The starting design was a 77-residue minibinder that laid its beta strands across a helix and a neighbouring loop of the target, a DUF2188 domain-containing protein from an unclassified Luteitalea. All structures and binding effects described here were computed, not measured.

Target sequence: MVVQQQLPPKLSSRDLVLRQTGQGWRVEDATGRQVCETLSSMAEARLIGRTFAVGRARVWVYRQERWSLLDGD

Starting binder: SVSAKVFDDGKGNVLVKFEQKGNTYVVLFNTKDPKIIKLYKFDKNGYLKLIRIEKGSKKMVKLFMEKPDEAAKKMPI

A model of the two together, with the target as the first chain:
Amino acid sequence: MVVQQQLPPKLSSRDLVLRQTGQGWRVEDATGRQVCETLSSMAEARLIGRTFAVGRARVWVYRQERWSLLDGD
Amino acid sequence: SVSAKVFDDGKGNVLVKFEQKGNTYVVLFNTKDPKIIKLYKFDKNGYLKLIRIEKGSKKMVKLFMEKPDEAAKKMPI
């Protein structure tokens, strides 16, 4: 089930965020710190996010003022 | 030897993560635009730093896909 929400989710310390901005896609840790340069495409951000997401870490997507889980499942 | 892990989105985008000489690297490319290969390195704080954008080739991309350990070993570091 895909869950989209306007309110920020509760992030665990291992979670990551893919954030769409006017300059491209940010990959952020749970504190909001960028873990790489802003990327030009979501596809790159998804792949890079997966390299950081070890084990049970979740990857969240912030896009169009809504939050969702990357794998949407 | 070099041990590489491949992440493939099925849409042409590919990321290869490998370790070499005590450092962890990431190569990012698209099989539909093989002339551009991005090389990243993890720094000591876990930040993934773009260290160069290289001219790739269809041959190099194919090698990463088919024999990622060999391709990573050949990557100029």

Along the target helix, binder F7 rested on R50 and T51, binder L15 on L47, I48 and T51, binder L28 on E44 and L47, and binder F42 on F52. Binder K38 formed a salt bridge with target E44. At the loop, binder Y47 lay along target Q34, V35 and C36 and hydrogen-bonded to the backbone of E37. Binder L48 paired backbones with target V35 while touching I48 and F52.

Each round edited the template, the best binder so far. Edits always name binder positions.

Round 1 made F42->R, replacing a ring that touched target F52. In this binder, the edit was predicted to boost binding, and it entered the template. Arginine kept the contact, and binder K17 and V26 also reached F52, so the gain may have come from neighbours settling around that ring.

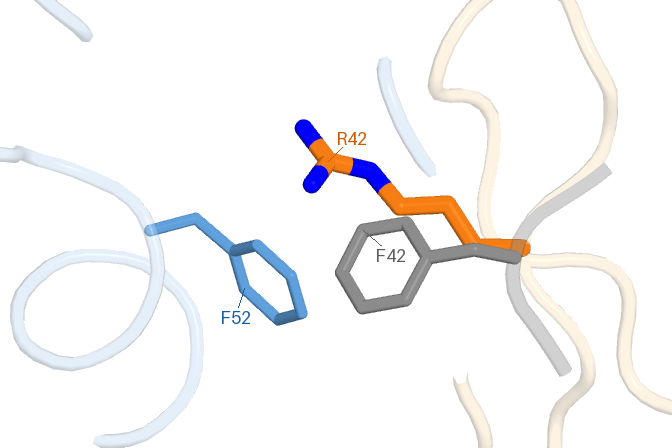
F42->R beside target F52, with the old side chain gray, the new one orange and target residues blue. The close-ups each come from a single predicted structure, whose polar contacts are dashed; the text goes by what most predictions agree on, which may be fewer bonds.

Round 2 tried N13->H/L15->G/K17->R/L48->Y. On the target, the old residues touched, respectively, A43; L47, I48 and T51; T51 and F52; and V35, C36, I48 and F52. With these edits in place, the modelled binder plausibly bound worse, and the template stayed. R17 gained hydrogen bonds to the target backbone, but G15 only grazed the helix and Y48 lost target C36 and I48. Reduced hydrophobic packing was a likely cause, though no edit was isolated.

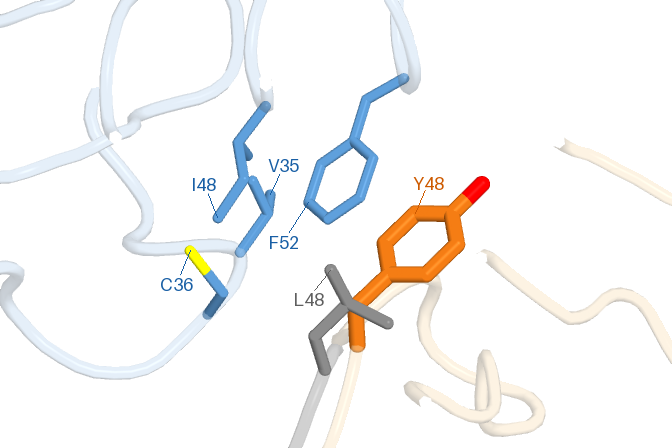
L48->Y with target V35, C36, I48 and F52.

Round 3 made I77->V at the binder's C-terminus, which had no lasting contact with the target. The edit was predicted to be a wash and was dropped. Valine made no lasting contact either, which probably explained the result.

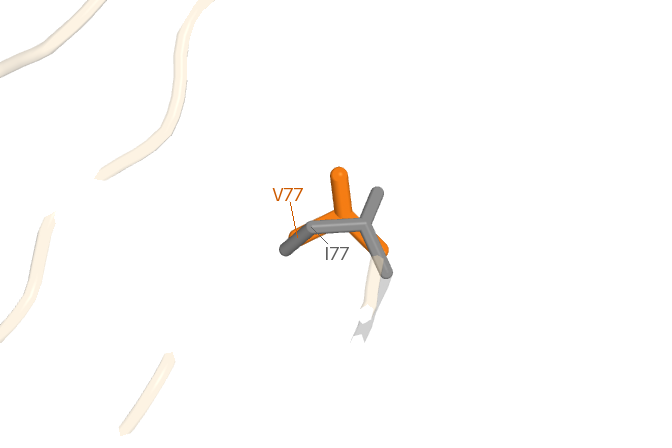
I77->V, with no target residue near enough to draw.

Round 4 paired N13->T/S57->A. N13 touched target A43, while S57 sat in a loop off the interface. Relative to the template, the pair was predicted to be beneficial, and both edits were kept. T13 reached target A43, E44 and L47, while A57 stayed out of contact. Threonine suits a strand and offers a methyl group for packing, making it a plausible but unproven source of the gain.

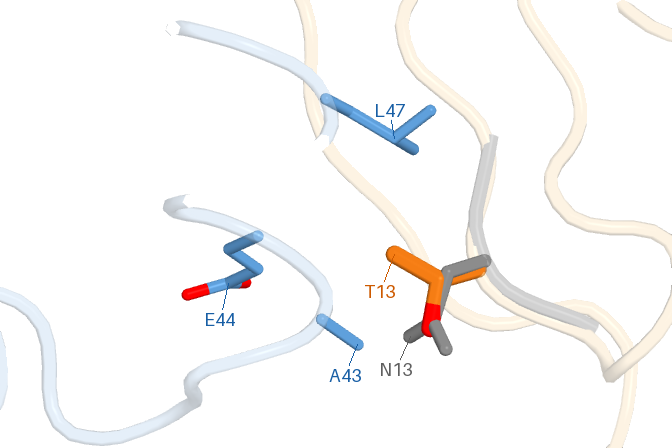
N13->T with target A43, E44 and L47.

Round 5 tried T13->N/R42->K, changing the residue on target A43, E44 and L47 and one on target F52. In this binder, the pair reduced predicted binding and was discarded. N13 held only target A43, and although K42 still met target F52, binder K17 no longer did. Either loss could have mattered.

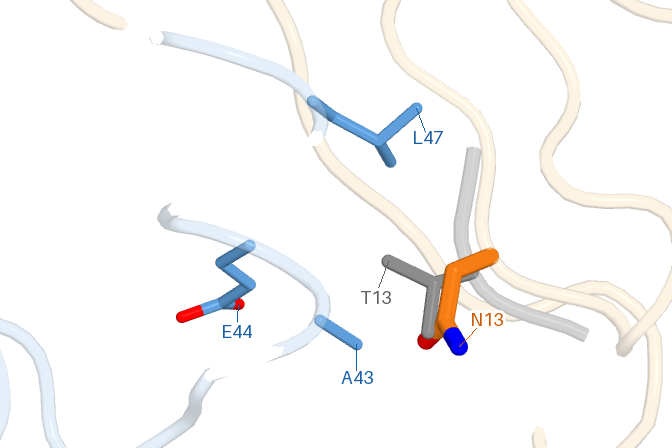
T13->N with target A43, E44 and L47.

Round 6 combined L15->P/L28->M/R42->K/L48->I. L15 lay on target L47, I48 and T51, L28 on target E44, R42 on target F52, and L48 between the target's loop and helix. The models suggested that this binder bound worse, so the template stood. The pose shifted and P15 retained only target L47, whereas the new isoleucine preserved its predecessor's contacts. Proline lacks a backbone amide hydrogen and may have disturbed its strand.

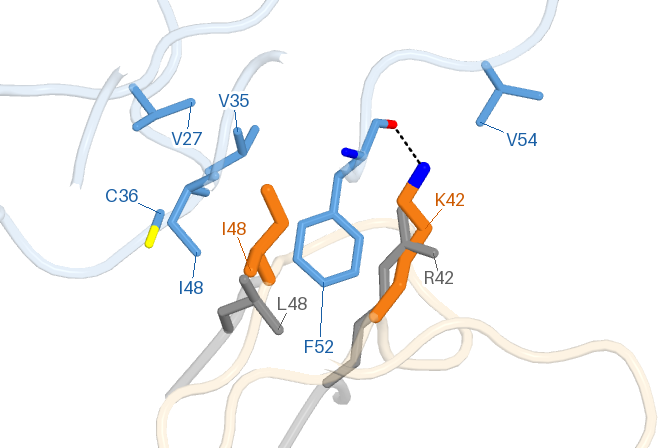
L48->I/R42->K with target V27, V35, C36, I48, F52 and V54.

Round 7 introduced L15->F/L28->R/N45->F/L50->F. L15 and L28 faced the target helix, N45 brushed target R33, and the backbone of L50 hydrogen-bonded to target E37. The set was predicted to be a large setback and was dropped. No reliable pose emerged, so contacts could not explain it. Extra bulk and charge against the helix were possible causes.

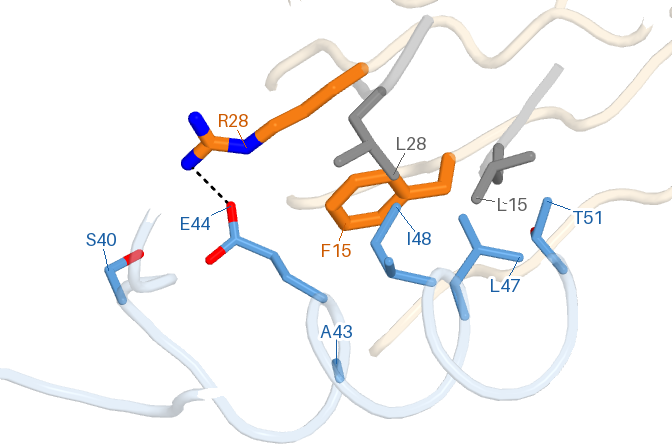
L15->F/L28->R with target S40, A43, E44, L47, I48 and T51.

Round 8 made F7->M/Y47->L/E54->F/M75->F. F7 touched target T51, Y47 ran along target Q34 to E37, and the other two had no stable contacts. The set was computed to be beneficial relative to the template, and all four edits were carried forward. M7 met target R50, and binder L47 covered the loop without tyrosine's hydrogen bond. Binder Y40 gained target C36 and L39, while neither new phenylalanine engaged. A closer fit at the loop may have helped, but the credit belonged to the group.

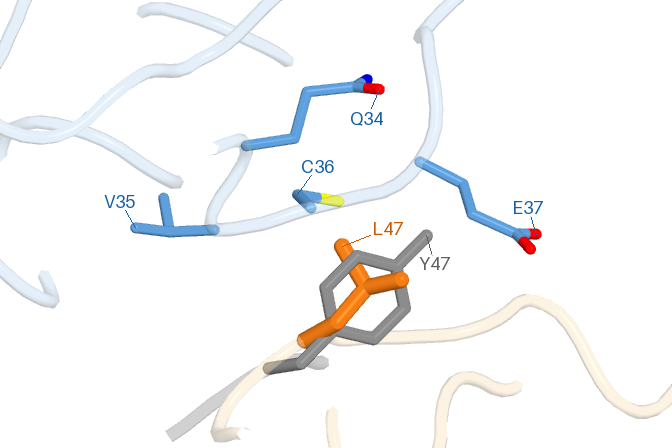
Y47->L with target Q34, V35, C36 and E37.

Round 9 made N45->Q at a loop residue that grazed target R33. In this binder, the edit did not alter predicted binding and was not kept. Glutamine found no stable partner, suggesting that the original contact was worth little.

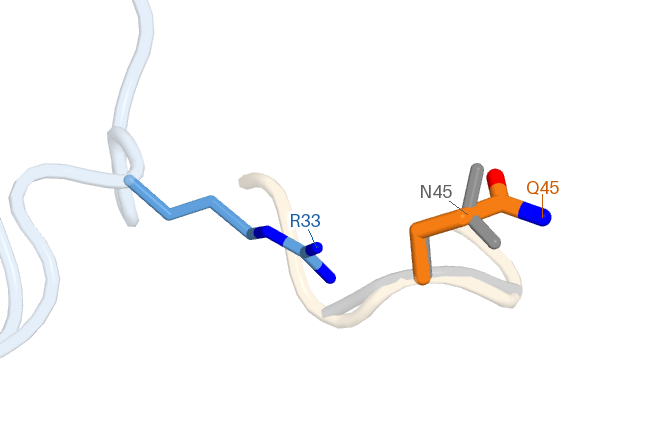
N45->Q with target R33.

Round 10 tried K5->V/L28->F. K5 skimmed target T51, and L28 leaned on target E44. With both in place, the modelled binder plausibly bound about the same, and the template stayed. V5 was out of contact and F28 added target I48, but binder T13 lost target E44, so the changes may have cancelled.

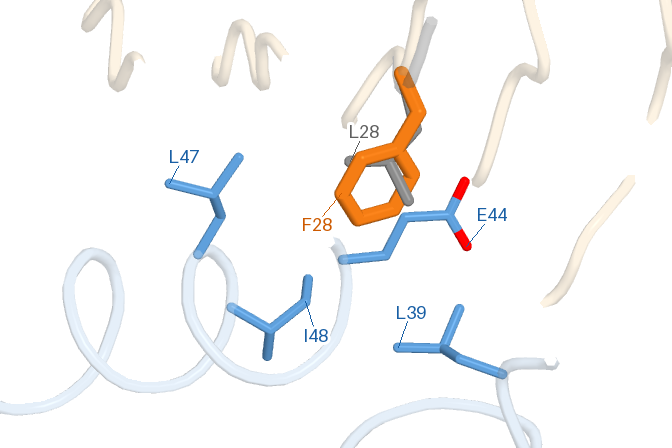
L28->F with target L39, E44, L47 and I48.

Round 11 combined M7->F/T13->N/V26->I/Y40->F. On the target, the old residues touched, respectively, R50; A43, E44 and L47; F52; and C36 and L39. The set was a predicted setback and was discarded. F7, I26 and F40 all made contact, but N13 only skimmed the helix, and binder K11 came near target R46. Looser packing and repulsion between those positive charges were both possible reasons.

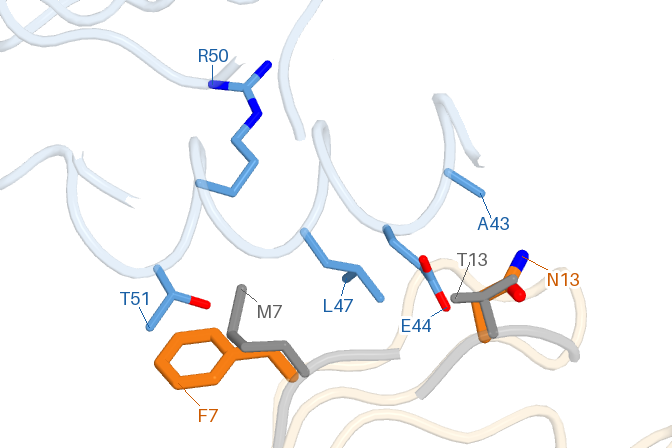
T13->N/M7->F with target A43, E44, L47, R50 and T51.

Round 12 made L28->Y/L47->I, changing the leucines on target E44 and along target Q34 to E37. Relative to the template, the pair was predicted to be strongly detrimental and was dropped. I47 held only target C36. Y28 still met target E44, but binder T13 lost target A43 and E44. Isoleucine branches closer to the backbone and may have fitted the loop poorly, while tyrosine may have crowded the helix.

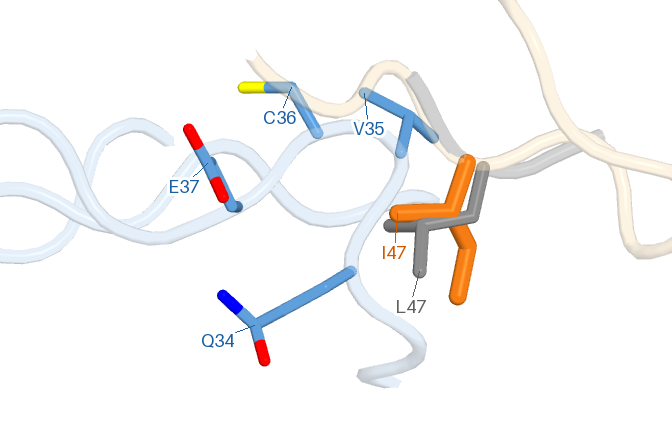
L47->I with target Q34, V35, C36 and E37.

Round 13 made K49->Q, replacing a lysine that lay against target E37. In this binder, the edit was predicted to reduce binding, so lysine stayed. Q49 lost that contact, binder Y40 lost target C36 and L39, and binder L47 lost target Q34. This single edit suggested that a long, positive side chain beside the acidic E37 steadied the loop interface.

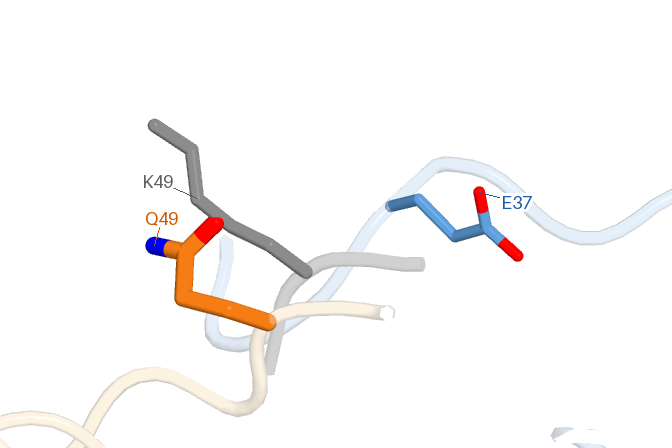
K49->Q with target E37.

Round 14 tried D8->I, where aspartate only brushed target L47. With isoleucine there, the binder was expected to bind about the same, and the edit was left out. The contact remained marginal, so the added hydrophobic surface probably had little to cover.

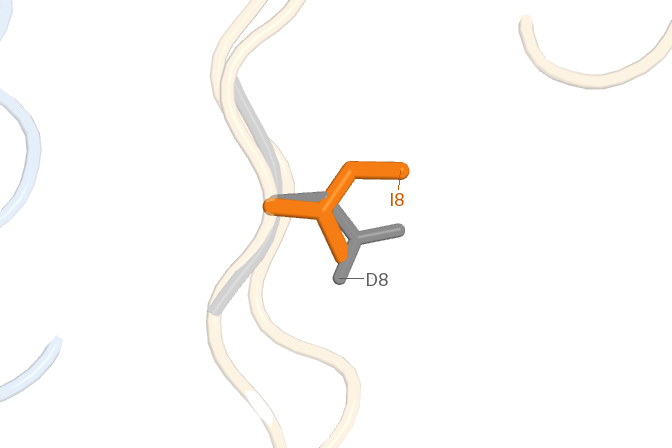
D8->I, with no target residue near enough to draw.

Round 15 paired K5->L/L48->N. K5 grazed target T51, while L48 made backbone hydrogen bonds with target V35 and E37 and touched C36 and F52. The predictions marked the pair as a setback, and it was dropped. L5 had no stable contact. N48 kept the backbone bonds but lost target F52, as did binder K17 and V26. A polar amide was probably a poor substitute for leucine beside that ring.

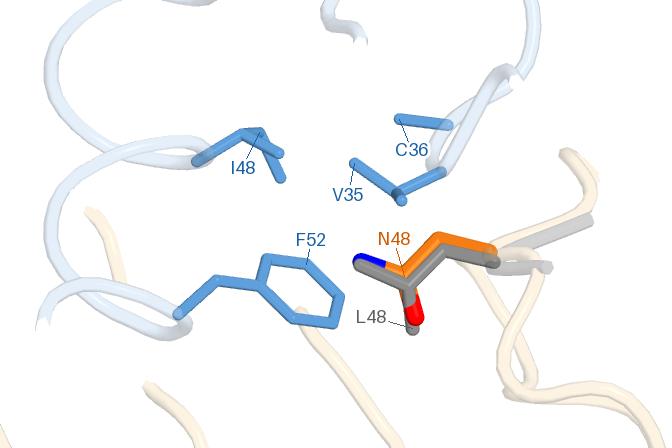
L48->N with target V35, C36, I48 and F52.

Round 16 made R42->A/K49->E. By then R42 only skimmed target F52, while K49 rested on target E37. The pair was computed to be detrimental relative to the template and was discarded. Neither new residue held a contact, and binder Y40 moved from target C36 and L39 to E37. Glutamate may have been repelled by E37, though the alanine could also have contributed.

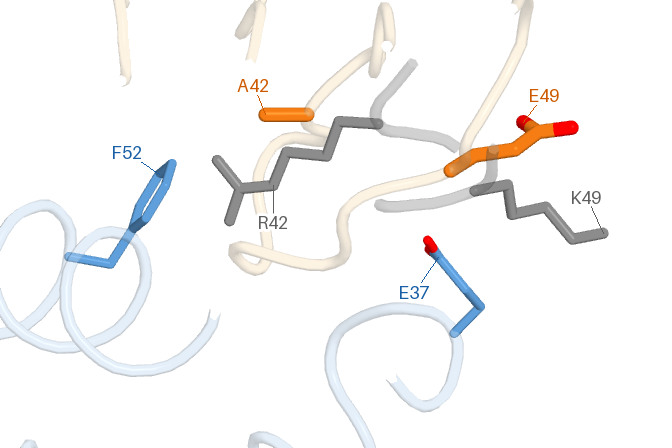
R42->A/K49->E with target E37 and F52.

Round 17 tried T13->V at the residue touching target A43, E44 and L47. In this binder, the edit left predicted binding about unchanged, and threonine stayed. Valine kept target A43 and L47, suggesting that the branched shape mattered more than the hydroxyl.

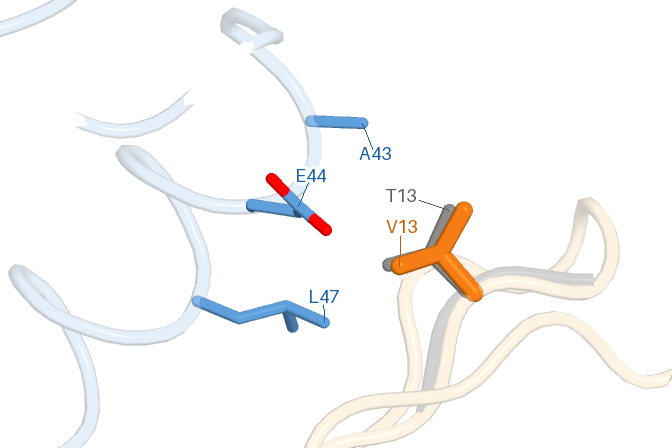
T13->V with target A43, E44 and L47.

Round 18 made N45->F, again at the residue brushing target R33. With it in place, the modelled binder plausibly bound the same, and the template stood. The ring made no lasting contact, as might be expected at the edge of the site.

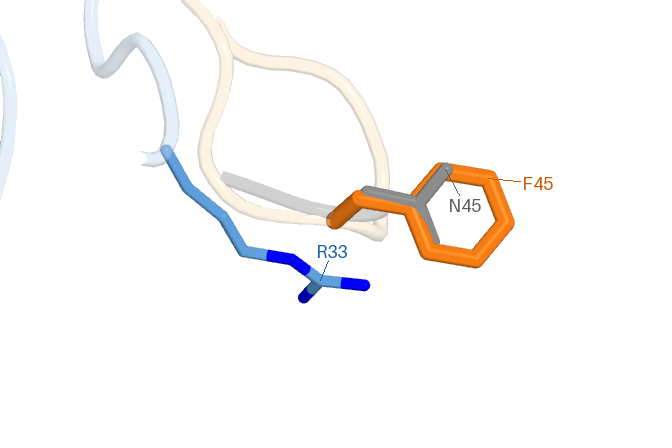
N45->F with target R33.

The best design overall came from round 8 and carried F7->M/N13->T/F42->R/Y47->L/E54->F/S57->A/M75->F. It was predicted to bind far better than the start, with a confidently modelled interface.

Final binder: SVSAKVMDDGKGTVLVKFEQKGNTYVVLFNTKDPKIIKLYKRDKNGLLKLIRIFKGAKKMVKLFMEKPDEAAKKFPI

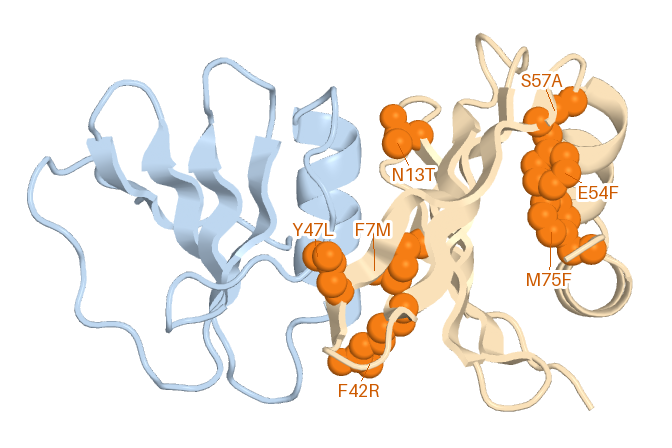
The final complex, with the target pale blue, the binder pale orange and side chains that differ from the start as orange spheres.

The predictions favored a binder that held both the target's helix and its loop. On the helix, that meant a small branched residue, threonine or valine, at binder position 13, and leucine at 15 against target L47, I48 and T51. Binder M7 on target R50 and the salt bridge from binder K38 to target E44 completed that side, though neither was tested alone. Target F52 was best surrounded by binder K17, V26 and L48, with arginine preferred over phenylalanine at 42. At the loop, the favored design combined backbone hydrogen bonds from binder L48 and L50, packing from binder Y40 and L47, and lysine at 49 beside target E37.

The predictions argued against giving up that lysine. They also disfavored, though only within combined edits, asparagine at binder position 13, glycine, proline or phenylalanine at 15, tyrosine or arginine at 28, isoleucine at 47, and asparagine or tyrosine at 48. The edits at peripheral positions 8, 45 and 77 offered no predicted gain.